Engineer: The target is an excisionase family DNA binding protein from Alphaproteobacteria.

Target sequence: METMNSSLRTESSLFNTREAADYLNLSKSTLDMKRLKGGGPVFCALGRRVVYKRSDLDAWVDANRRRSTSEVA

Starting nanobody, numbered sequentially along the chain: QVQLQESGGGLVQAGGSLRLSCAASGGTFIIDIMGWFRQAPGKEREFVAASNWSDGSTYYADSVRGRFTISRDNAKNTVYLEMNSLKPEDTAVYYCAALARLSGSERLGELNRFWGQGTQVTVSS

In silico complex, binder last:
Amino acid sequence: METMNSSLRTESSLFNTREAADYLNLSKSTLDMKRLKGGGPVFCALGRRVVYKRSDLDAWVDANRRRSTSEVA
Amino acid sequence: QVQLQESGGGLVQAGGSLRLSCAASGGTFIIDIMGWFRQAPGKEREFVAASNWSDGSTYYADSVRGRFTISRDNAKNTVYLEMNSLKPEDTAVYYCAALARLSGSERLGELNRFWGQGTQVTVSS
């Protein structure tokens, strides 16, 4: 019986590029460029679409926290 | 395996034009984004232009905006770079790059980045 903790269900962990960019507070174009150039979050394919797992977005943020005040060129 | 073949490089006078092409072959694949980088001697490889194949968006480095145009032919898995008003500082080896997945899976899969061998562009003054 599901009665003790209504927050056990979490949001879907797969984001498209626009949703991932919004989650990271980046533009879609920035995220597109990071896929091609490298240096961005891990991404996957699902059929014809590019998707991001929330855990991979979070891991990327954690890995890049050391000097977040620098502008990315 | 996916292979990228560049063509169209060469020697051109400043102010001239060149058109590069890059064809992807070697199986059935779905291209996410395809574009061009360049590397001059002693410098790091830098982004030039790219085309997102799912929505048609195009992206340009500031140094080439207004002078270079990227386009694509989906039927041929080919991307083109039209370079106009060329300057000596455009001299570099131009590399095609593609992010693509090999076909055949509806499951969560990987996209791989592929690089061409490069084509020399030399702009003389």
């Amino acid at each position: 019986m599901e009665t003790m903790n209504s927050s056990l269900r979490t949001e879907s962990s797969l984001f498209n590029t626009r949703e991932a960019a919004d989650y990271l507070n980046l533009s879609k174009s920035t995220l597109d460029m990071k896929r091609l150039k490298g240096g961005g979050p891990v991404f996957c394919a699902l059929g014809r679409r590019v998707v991001y797992k929330r855990s991979d977005l979070d891991a990327w943020v954690d890995a890049n926290r050391r000097r977040s005040t620098s502008e990315v060129a | 395996q996916v292979q990228l073949q560049e063509s169209g490089g060469g020697l051109v006078q400043a102010g001239g034009s060149l058109r590069l092409s890059c064809a992807a072959s070697g199986g059935t694949f779905i291209i996410d984004i395809m574009g061009w980088f360049r590397q001059a001697p002693g410098k790091e490889r830098e982004f030039v232009a790219a085309s997102n194949w799912s929505d048609g968006s195009t992206y340009y480095a500031d140094s080439v905006r207004g002078r270079f145009t990227i386009s694509r032919d989906n039927a041929k898995n080919t991307v083109y770079l039209e370079m106009n008003s060329l300057k000596p500082e455009d001299t570099a080896v131009y590399y095609c790059a593609a992010l693509a997945r090999l076909s055949g899976s509806e499951r969560l899969g990987e996209l791989n980045r592929f690089w061409g061998q490069g084509t020399q562009v030399t702009v003389s003054s």

Analyst: All structures and binding effects here are computed predictions, not measurements.

Engineer: What does I33N/G109L do in the first trial?

Analyst: It is expected to hurt. Binder Ile33, in CDR1, rests against the target's helical Asp32 and Leu36. Asparagine still reaches Leu36 but trades the Asp32 packing for a hydrogen bond to its backbone. In CDR3, Leu109 meets target Leu46 and gives up glycine's backbone hydrogen bond with target Ala45. Either exchange could be responsible.

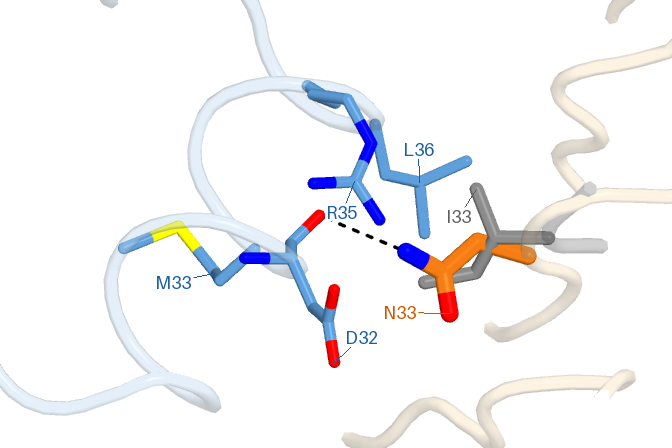
I33N beside target Asp32, Arg35 and Leu36, with the old side chain gray, the new one orange and target residues blue. Here and below, any dashes link polar atoms that lie close in one sampled model; the text follows the consensus of the predictions, so the two can differ.

Engineer: How about I33L/Y59R?

Analyst: Predicted binding is about the same, so the parent sequence stays. Binder Leu33 adds contact with target Arg35. In CDR2, Arg59 hydrogen bonds to target Ser29 and Thr30, but loses tyrosine's packing and hydrogen bond with target Asp32. Binder Ile30 also leaves target Arg48. The gains and losses may cancel.

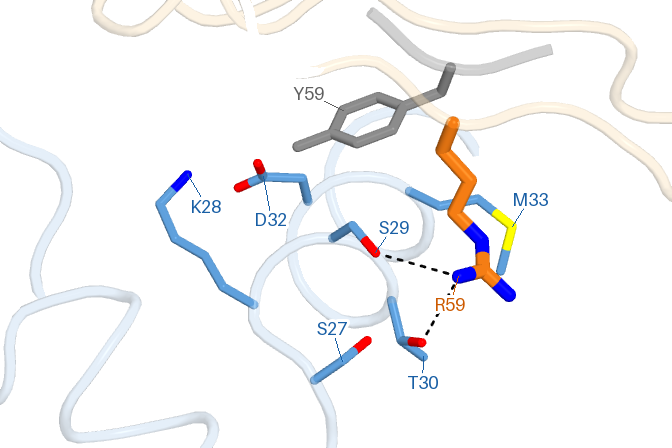
Y59R with target Ser29, Thr30, Asp32 and Met33.

Engineer: And E106G/L111P, in CDR3?

Analyst: That pair is predicted to impair binding. Binder Glu106 only grazes target Gly47, and glycine makes no steady contact. Pro111 lies against target Phe43 and Ala45 just as leucine does, so the contacts don't explain the decline. Glycine frees a backbone while proline constrains it, which might disturb the loop.

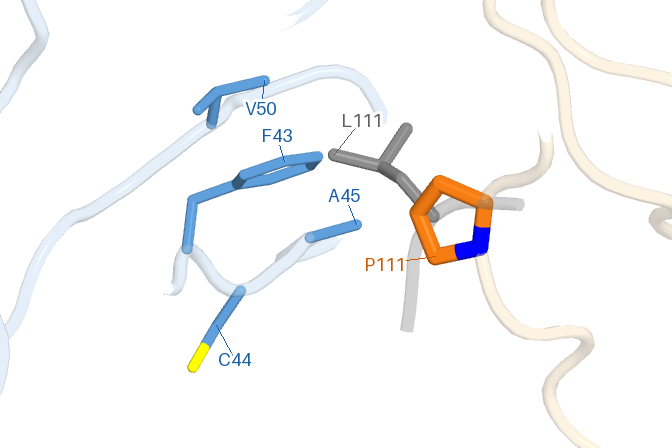
L111P near target Phe43, Cys44 and Ala45.

Engineer: What happens with E106S/L111H at those same positions?

Analyst: It is expected neither to help nor to hurt. Binder Ser106 has no lasting target contact, and His111 keeps the packing with target Phe43 and Ala45. The backbone bond between binder Gly109 and target Ala45 disappears, which suggests that this bond is not essential.

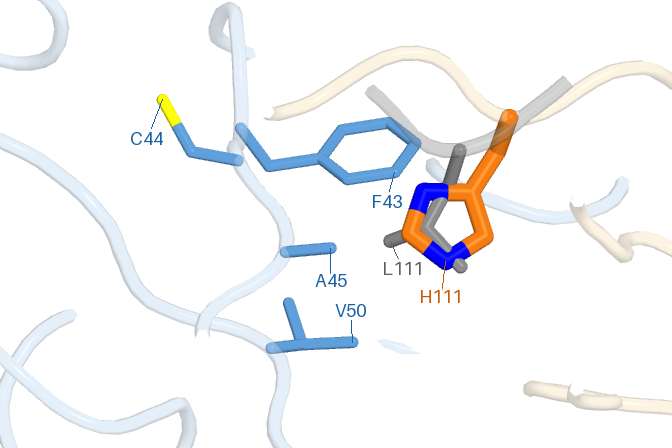
L111H alongside target Phe43, Cys44 and Ala45.

Engineer: What does the trial of A50V/A97V show?

Analyst: The mutations are expected to hurt. Val97 in CDR3 gains firmer contact with target Leu36, while Val50 in CDR2 only brushes it. Meanwhile binder Phe47 loses target Lys37, and binder Tyr59 loses target Met33. The extra bulk may shift the target helix away from those aromatic side chains.

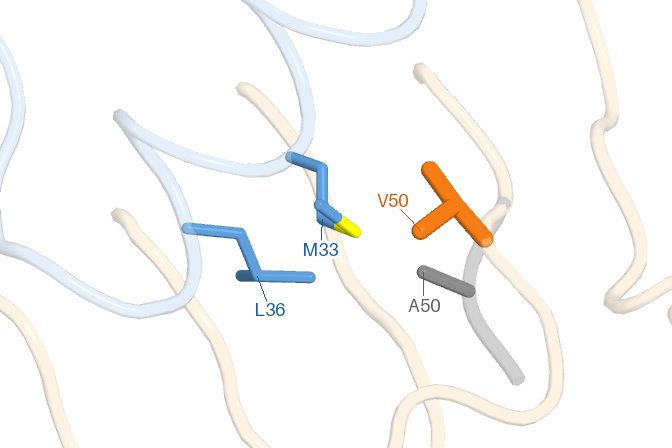
A50V with target Met33 and Leu36.

Engineer: How does I33L/G109S fare?

Analyst: It is predicted to improve binding, and the result becomes the parent sequence. Binder Leu33 keeps target Asp32 and Leu36 and again adds Arg35. Ser109 preserves the backbone bond with target Ala45, and binder Leu111 picks up target Cys44. Leucine branches farther from the backbone than isoleucine and may fit the helix better, although this trial doesn't separate the two mutations.

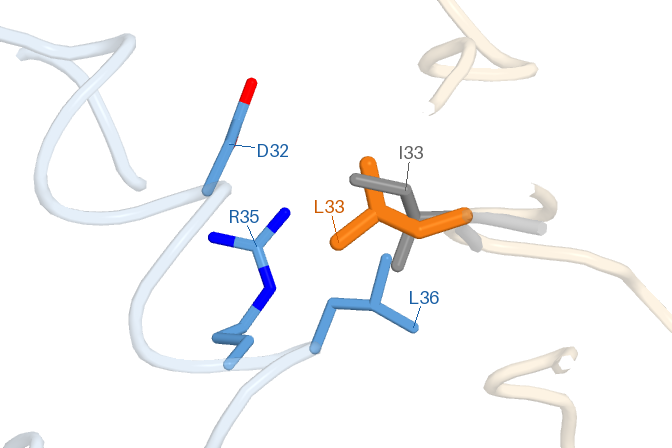
I33L beside target Asp32, Arg35 and Leu36.

Engineer: From that parent sequence, what about L33N/S109Y?

Analyst: Expect it to hurt badly. Binder Asn33 hydrogen bonds to the backbone of target Asp32, but of leucine's packing it retains only target Leu36. Tyr109 loses the backbone bond with target Ala45 and merely skims that strand. Binder Asp32 also separates from target Val50. Loosening the helix and strand contacts together may account for the size of the effect.

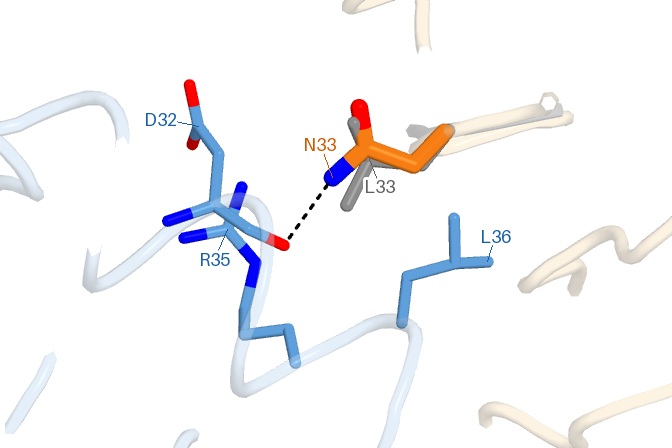
L33N with target Asp32, Arg35 and Leu36.

Engineer: What is predicted for D32T/L33H, in CDR1?

Analyst: Binding is predicted to be severely impaired. In the parent sequence, binder Asp32 forms a salt bridge with target Arg35 and touches target Val50, while Leu33 lies along the helix. The mutant cannot be placed reliably, so its contacts are unknown. Removing the negative charge and its aliphatic neighbor plausibly takes away an anchor.

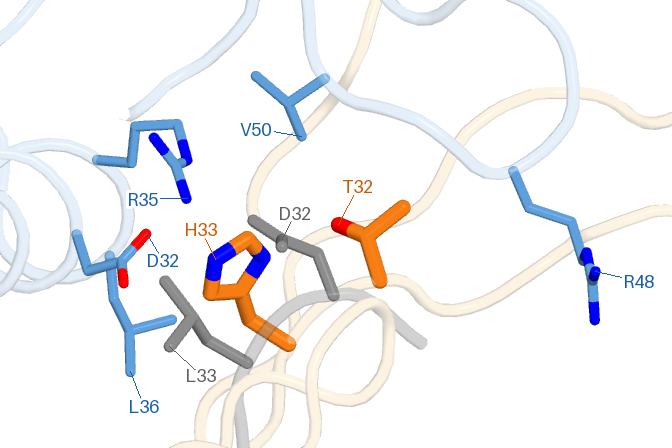
D32T/L33H near target Asp32, Arg35, Leu36 and Val50.

Engineer: And S105G/L111P?

Analyst: This is expected to hurt a great deal. Binder Ser105 shares a backbone hydrogen bond with target Gly47, whereas glycine makes no stable contact. Pro111 retains target Phe43, Cys44 and Ala45. Both trials with Pro111 fare poorly, hinting at backbone strain, but each also introduces a glycine, so proline alone can't be blamed.

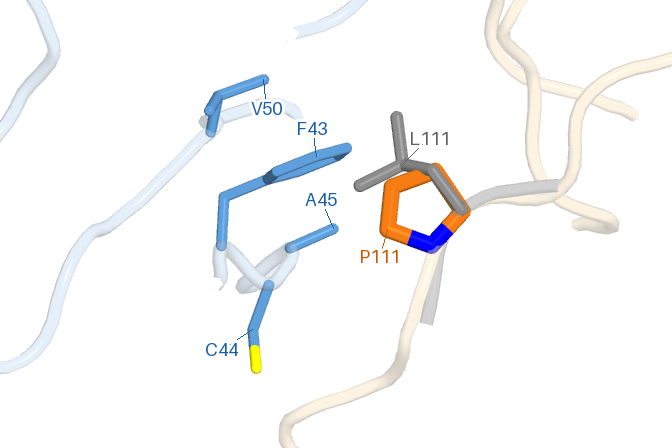
L111P with target Phe43, Cys44, Ala45 and Val50.

Engineer: What comes of I30D/L33K?

Analyst: It is predicted to impair binding sharply, and the modelled complex is too uncertain to read new contacts from. Binder Ile30 normally leans on target Arg48, and Leu33 on target Asp32, Arg35 and Leu36. Both become charged. Opposite charges are nearby, but pairing with them may not repay the cost of shedding water.

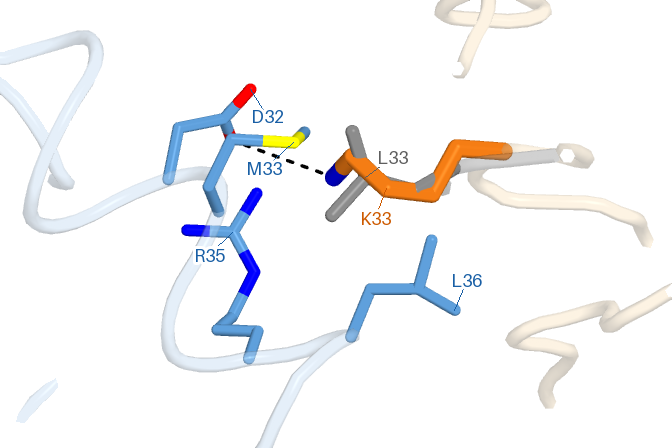
L33K beside target Asp32, Met33, Arg35 and Leu36.

Engineer: How about R101H/R107K, in CDR3?

Analyst: The pair is expected to help, and both mutations join the parent sequence. Binder His101 still rests on target Ala45 but lacks arginine's hydrogen bond to the backbone of target Gly47. Lys107, like the arginine before it, only brushes target Ala45 and Leu46. No new contact appears, so the contacts leave this gain unexplained.

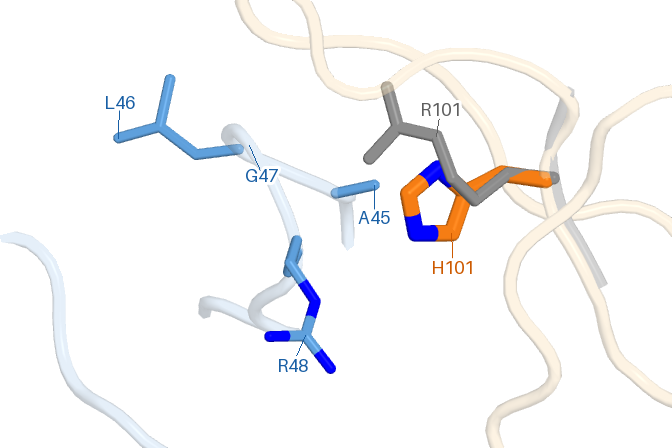
R101H near target Ala45, Leu46 and Gly47.

Engineer: What does D32R/G104S do?

Analyst: It is predicted to impair binding greatly. Binder Gly104 has only a glancing contact with target Gly47, while binder Asp32 supplies the salt bridge to target Arg35. No dependable arrangement emerges for the mutant. Arginine would put a positive charge near target Arg35 and Arg48, so repulsion is a reasonable guess, though Ser104 may contribute.

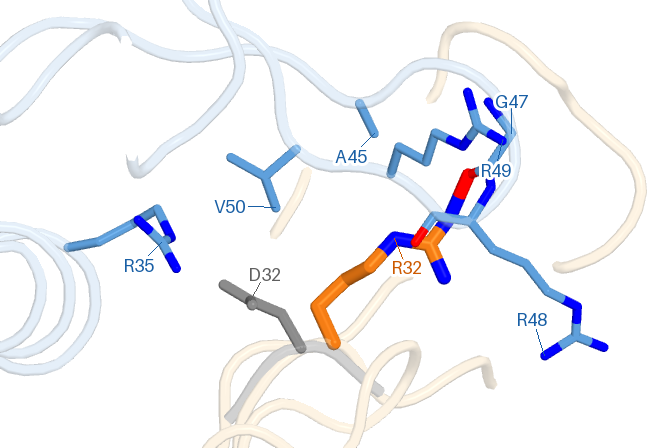
D32R with target Arg35, Arg48, Arg49 and Val50.

Engineer: And the trial of L99T/S109P?

Analyst: Those mutations are expected to hurt. Leu99 in CDR3 sits against target Arg35 and Phe43, and the smaller, polar threonine touches target Leu36 instead. Pro109 keeps the backbone bond with target Ala45, but binder Ser105 loses its bond to target Gly47, and binder Arg113 swaps the backbone of target Arg35 for that of Lys37. Lost packing or a shifted loop could explain it.

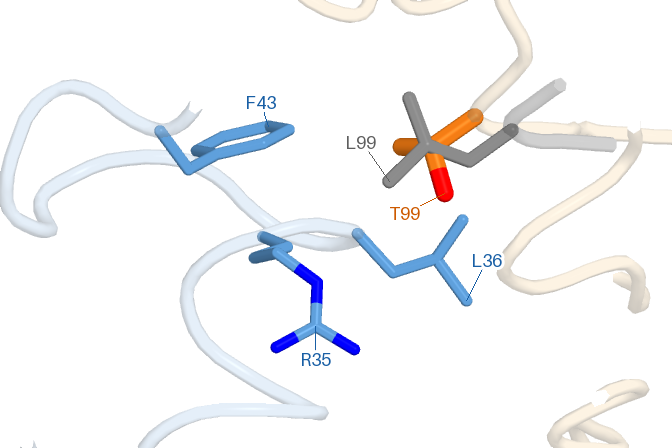
L99T beside target Arg35, Leu36 and Phe43.

Engineer: Where does Y59I/L99V land?

Analyst: It is predicted to impair binding. Binder Ile59 reaches only target Ser29, losing tyrosine's packing against Asp32 and Met33 and its hydrogen bond to that aspartate. Val99 keeps target Phe43 but exchanges Arg35 for Leu36. Both replacements branch close to the backbone and may lack the reach these sites need.

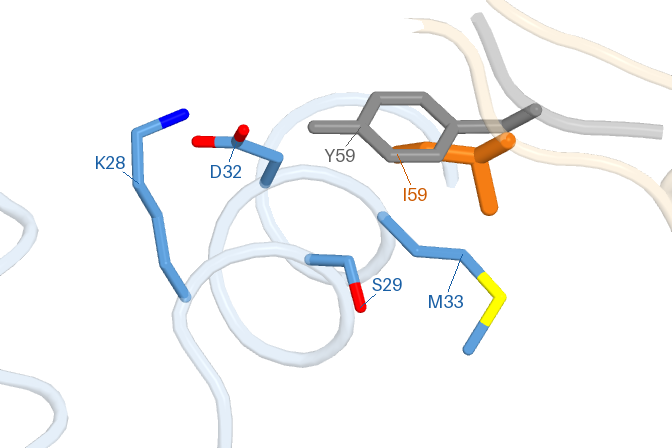
Y59I with target Ser29, Asp32 and Met33.

Engineer: What about G104P/S109G?

Analyst: Little change in binding is expected, and the parent sequence stands. Binder Pro104 settles against target Gly47, which glycine hardly reaches. Gly109 makes the same backbone bond with target Ala45 as serine. That suggests the serine side chain matters little, unless the proline offsets its loss.

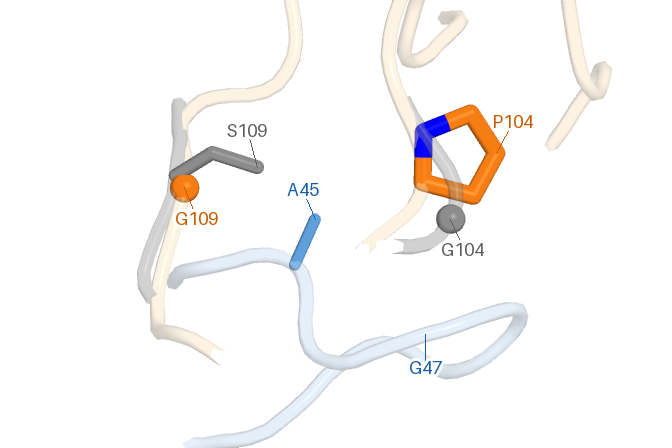
G104P/S109G near target Ala45 and Gly47.

Engineer: How does D32F/L33I compare?

Analyst: It is expected to hurt considerably. Binder Phe32 lies against target Arg48, Arg49 and Val50, but cannot form the salt bridge with Arg35. Ile33 holds only target Leu36, and binder Ser105 loses its bond to target Gly47. Neither mutated position now engages target Arg35, and the aromatic packing apparently doesn't compensate.

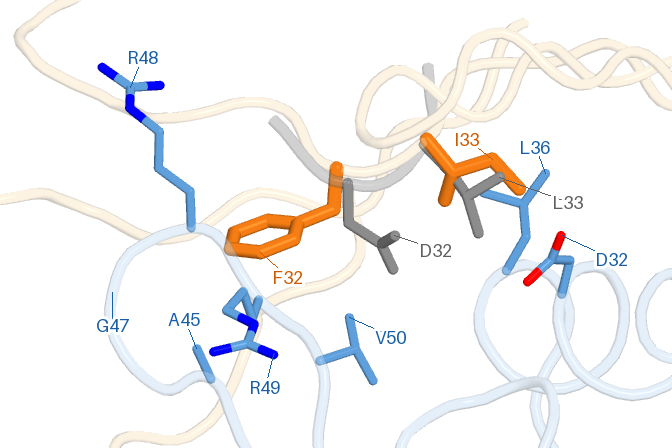
D32F/L33I with target Leu36, Arg48, Arg49 and Val50.

Engineer: And S103A/S105K?

Analyst: Binding is predicted to stay roughly level, so neither mutation is kept. Binder Ala103 loses serine's faint contact with target Gly47. Lys105 only grazes that glycine, without the backbone hydrogen bond. The bond therefore seems dispensable, and its loss is unlikely to explain the earlier declines by itself.

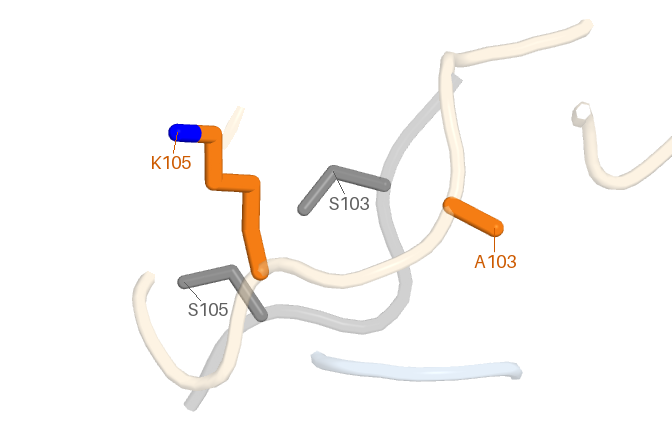
S103A/S105K, with no target residue close enough to be drawn.

Engineer: What happens with L99F/S105P?

Analyst: It is predicted to impair binding severely. Binder Phe99 keeps target Arg35 and Phe43 and adds Leu36. Pro105 loses the bond to target Gly47 and just skims Ala45 and Leu46, while binder Leu111 leaves target Cys44. These contacts hardly explain so large a drop. The phenyl ring may crowd the site, or proline may distort CDR3.

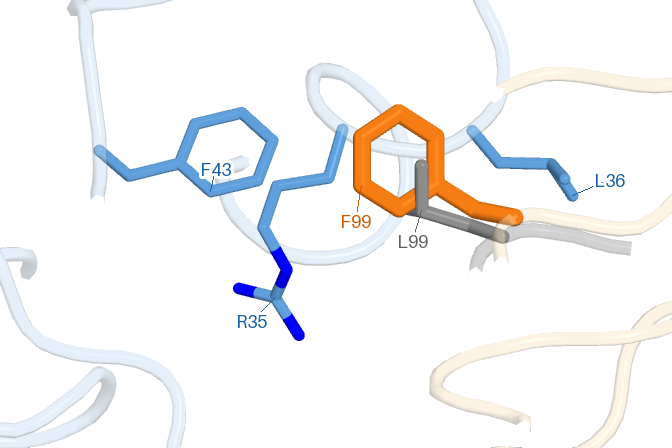
L99F beside target Arg35, Leu36 and Phe43.

Engineer: Which design is best overall?

Analyst: The one carrying I33L/R101H/R107K/G109S. It is predicted to bind far better than the starting nanobody, and its interface is modelled with confidence.

Final sequence: QVQLQESGGGLVQAGGSLRLSCAASGGTFIIDLMGWFRQAPGKEREFVAASNWSDGSTYYADSVRGRFTISRDNAKNTVYLEMNSLKPEDTAVYYCAALAHLSGSEKLSELNRFWGQGTQVTVSS

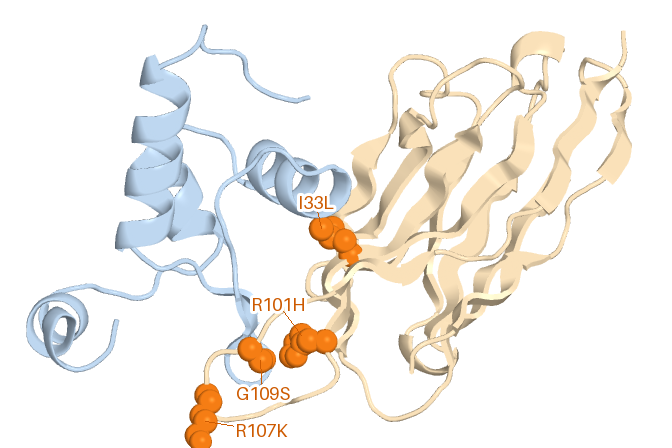
The whole final complex, with the target pale blue, the binder pale orange and side chains that differ from the start as orange spheres.

Engineer: So what does this target want from a binder?

Analyst: The predictions favor a binder that holds both the helix around target Arg35 and the strand around target Ala45. On the helix, they favor an acidic side chain at binder position 32 to pair with target Arg35, with leucines at binder positions 33 and 99 packing around that arginine. Binder Tyr59 offers a ring for packing and, along with Asn52, a hydrogen bond to target Asp32. Binder Asp55 pairs with target Lys28, framework Phe37 and Phe47 cover target Leu36, and binder Arg113 bonds to the helix backbone, though no trial mutates these.

Along the strand, the predictions favor leucine at binder position 111, with histidine apparently tolerated, and a small residue such as serine or glycine at 109. Binder His101 and Lys107 are favored as a pair, for unclear reasons.

They disfavor designs that remove the acid at binder position 32, put polar or charged residues at 33, replace Leu99, enlarge 109, or add bulk at 50 and 97 together. Proline at 105, 109 or 111 also accompanies weaker predicted binding, though it seems tolerated at 104. All of these mutations come in pairs, so each preference for a single position remains an inference.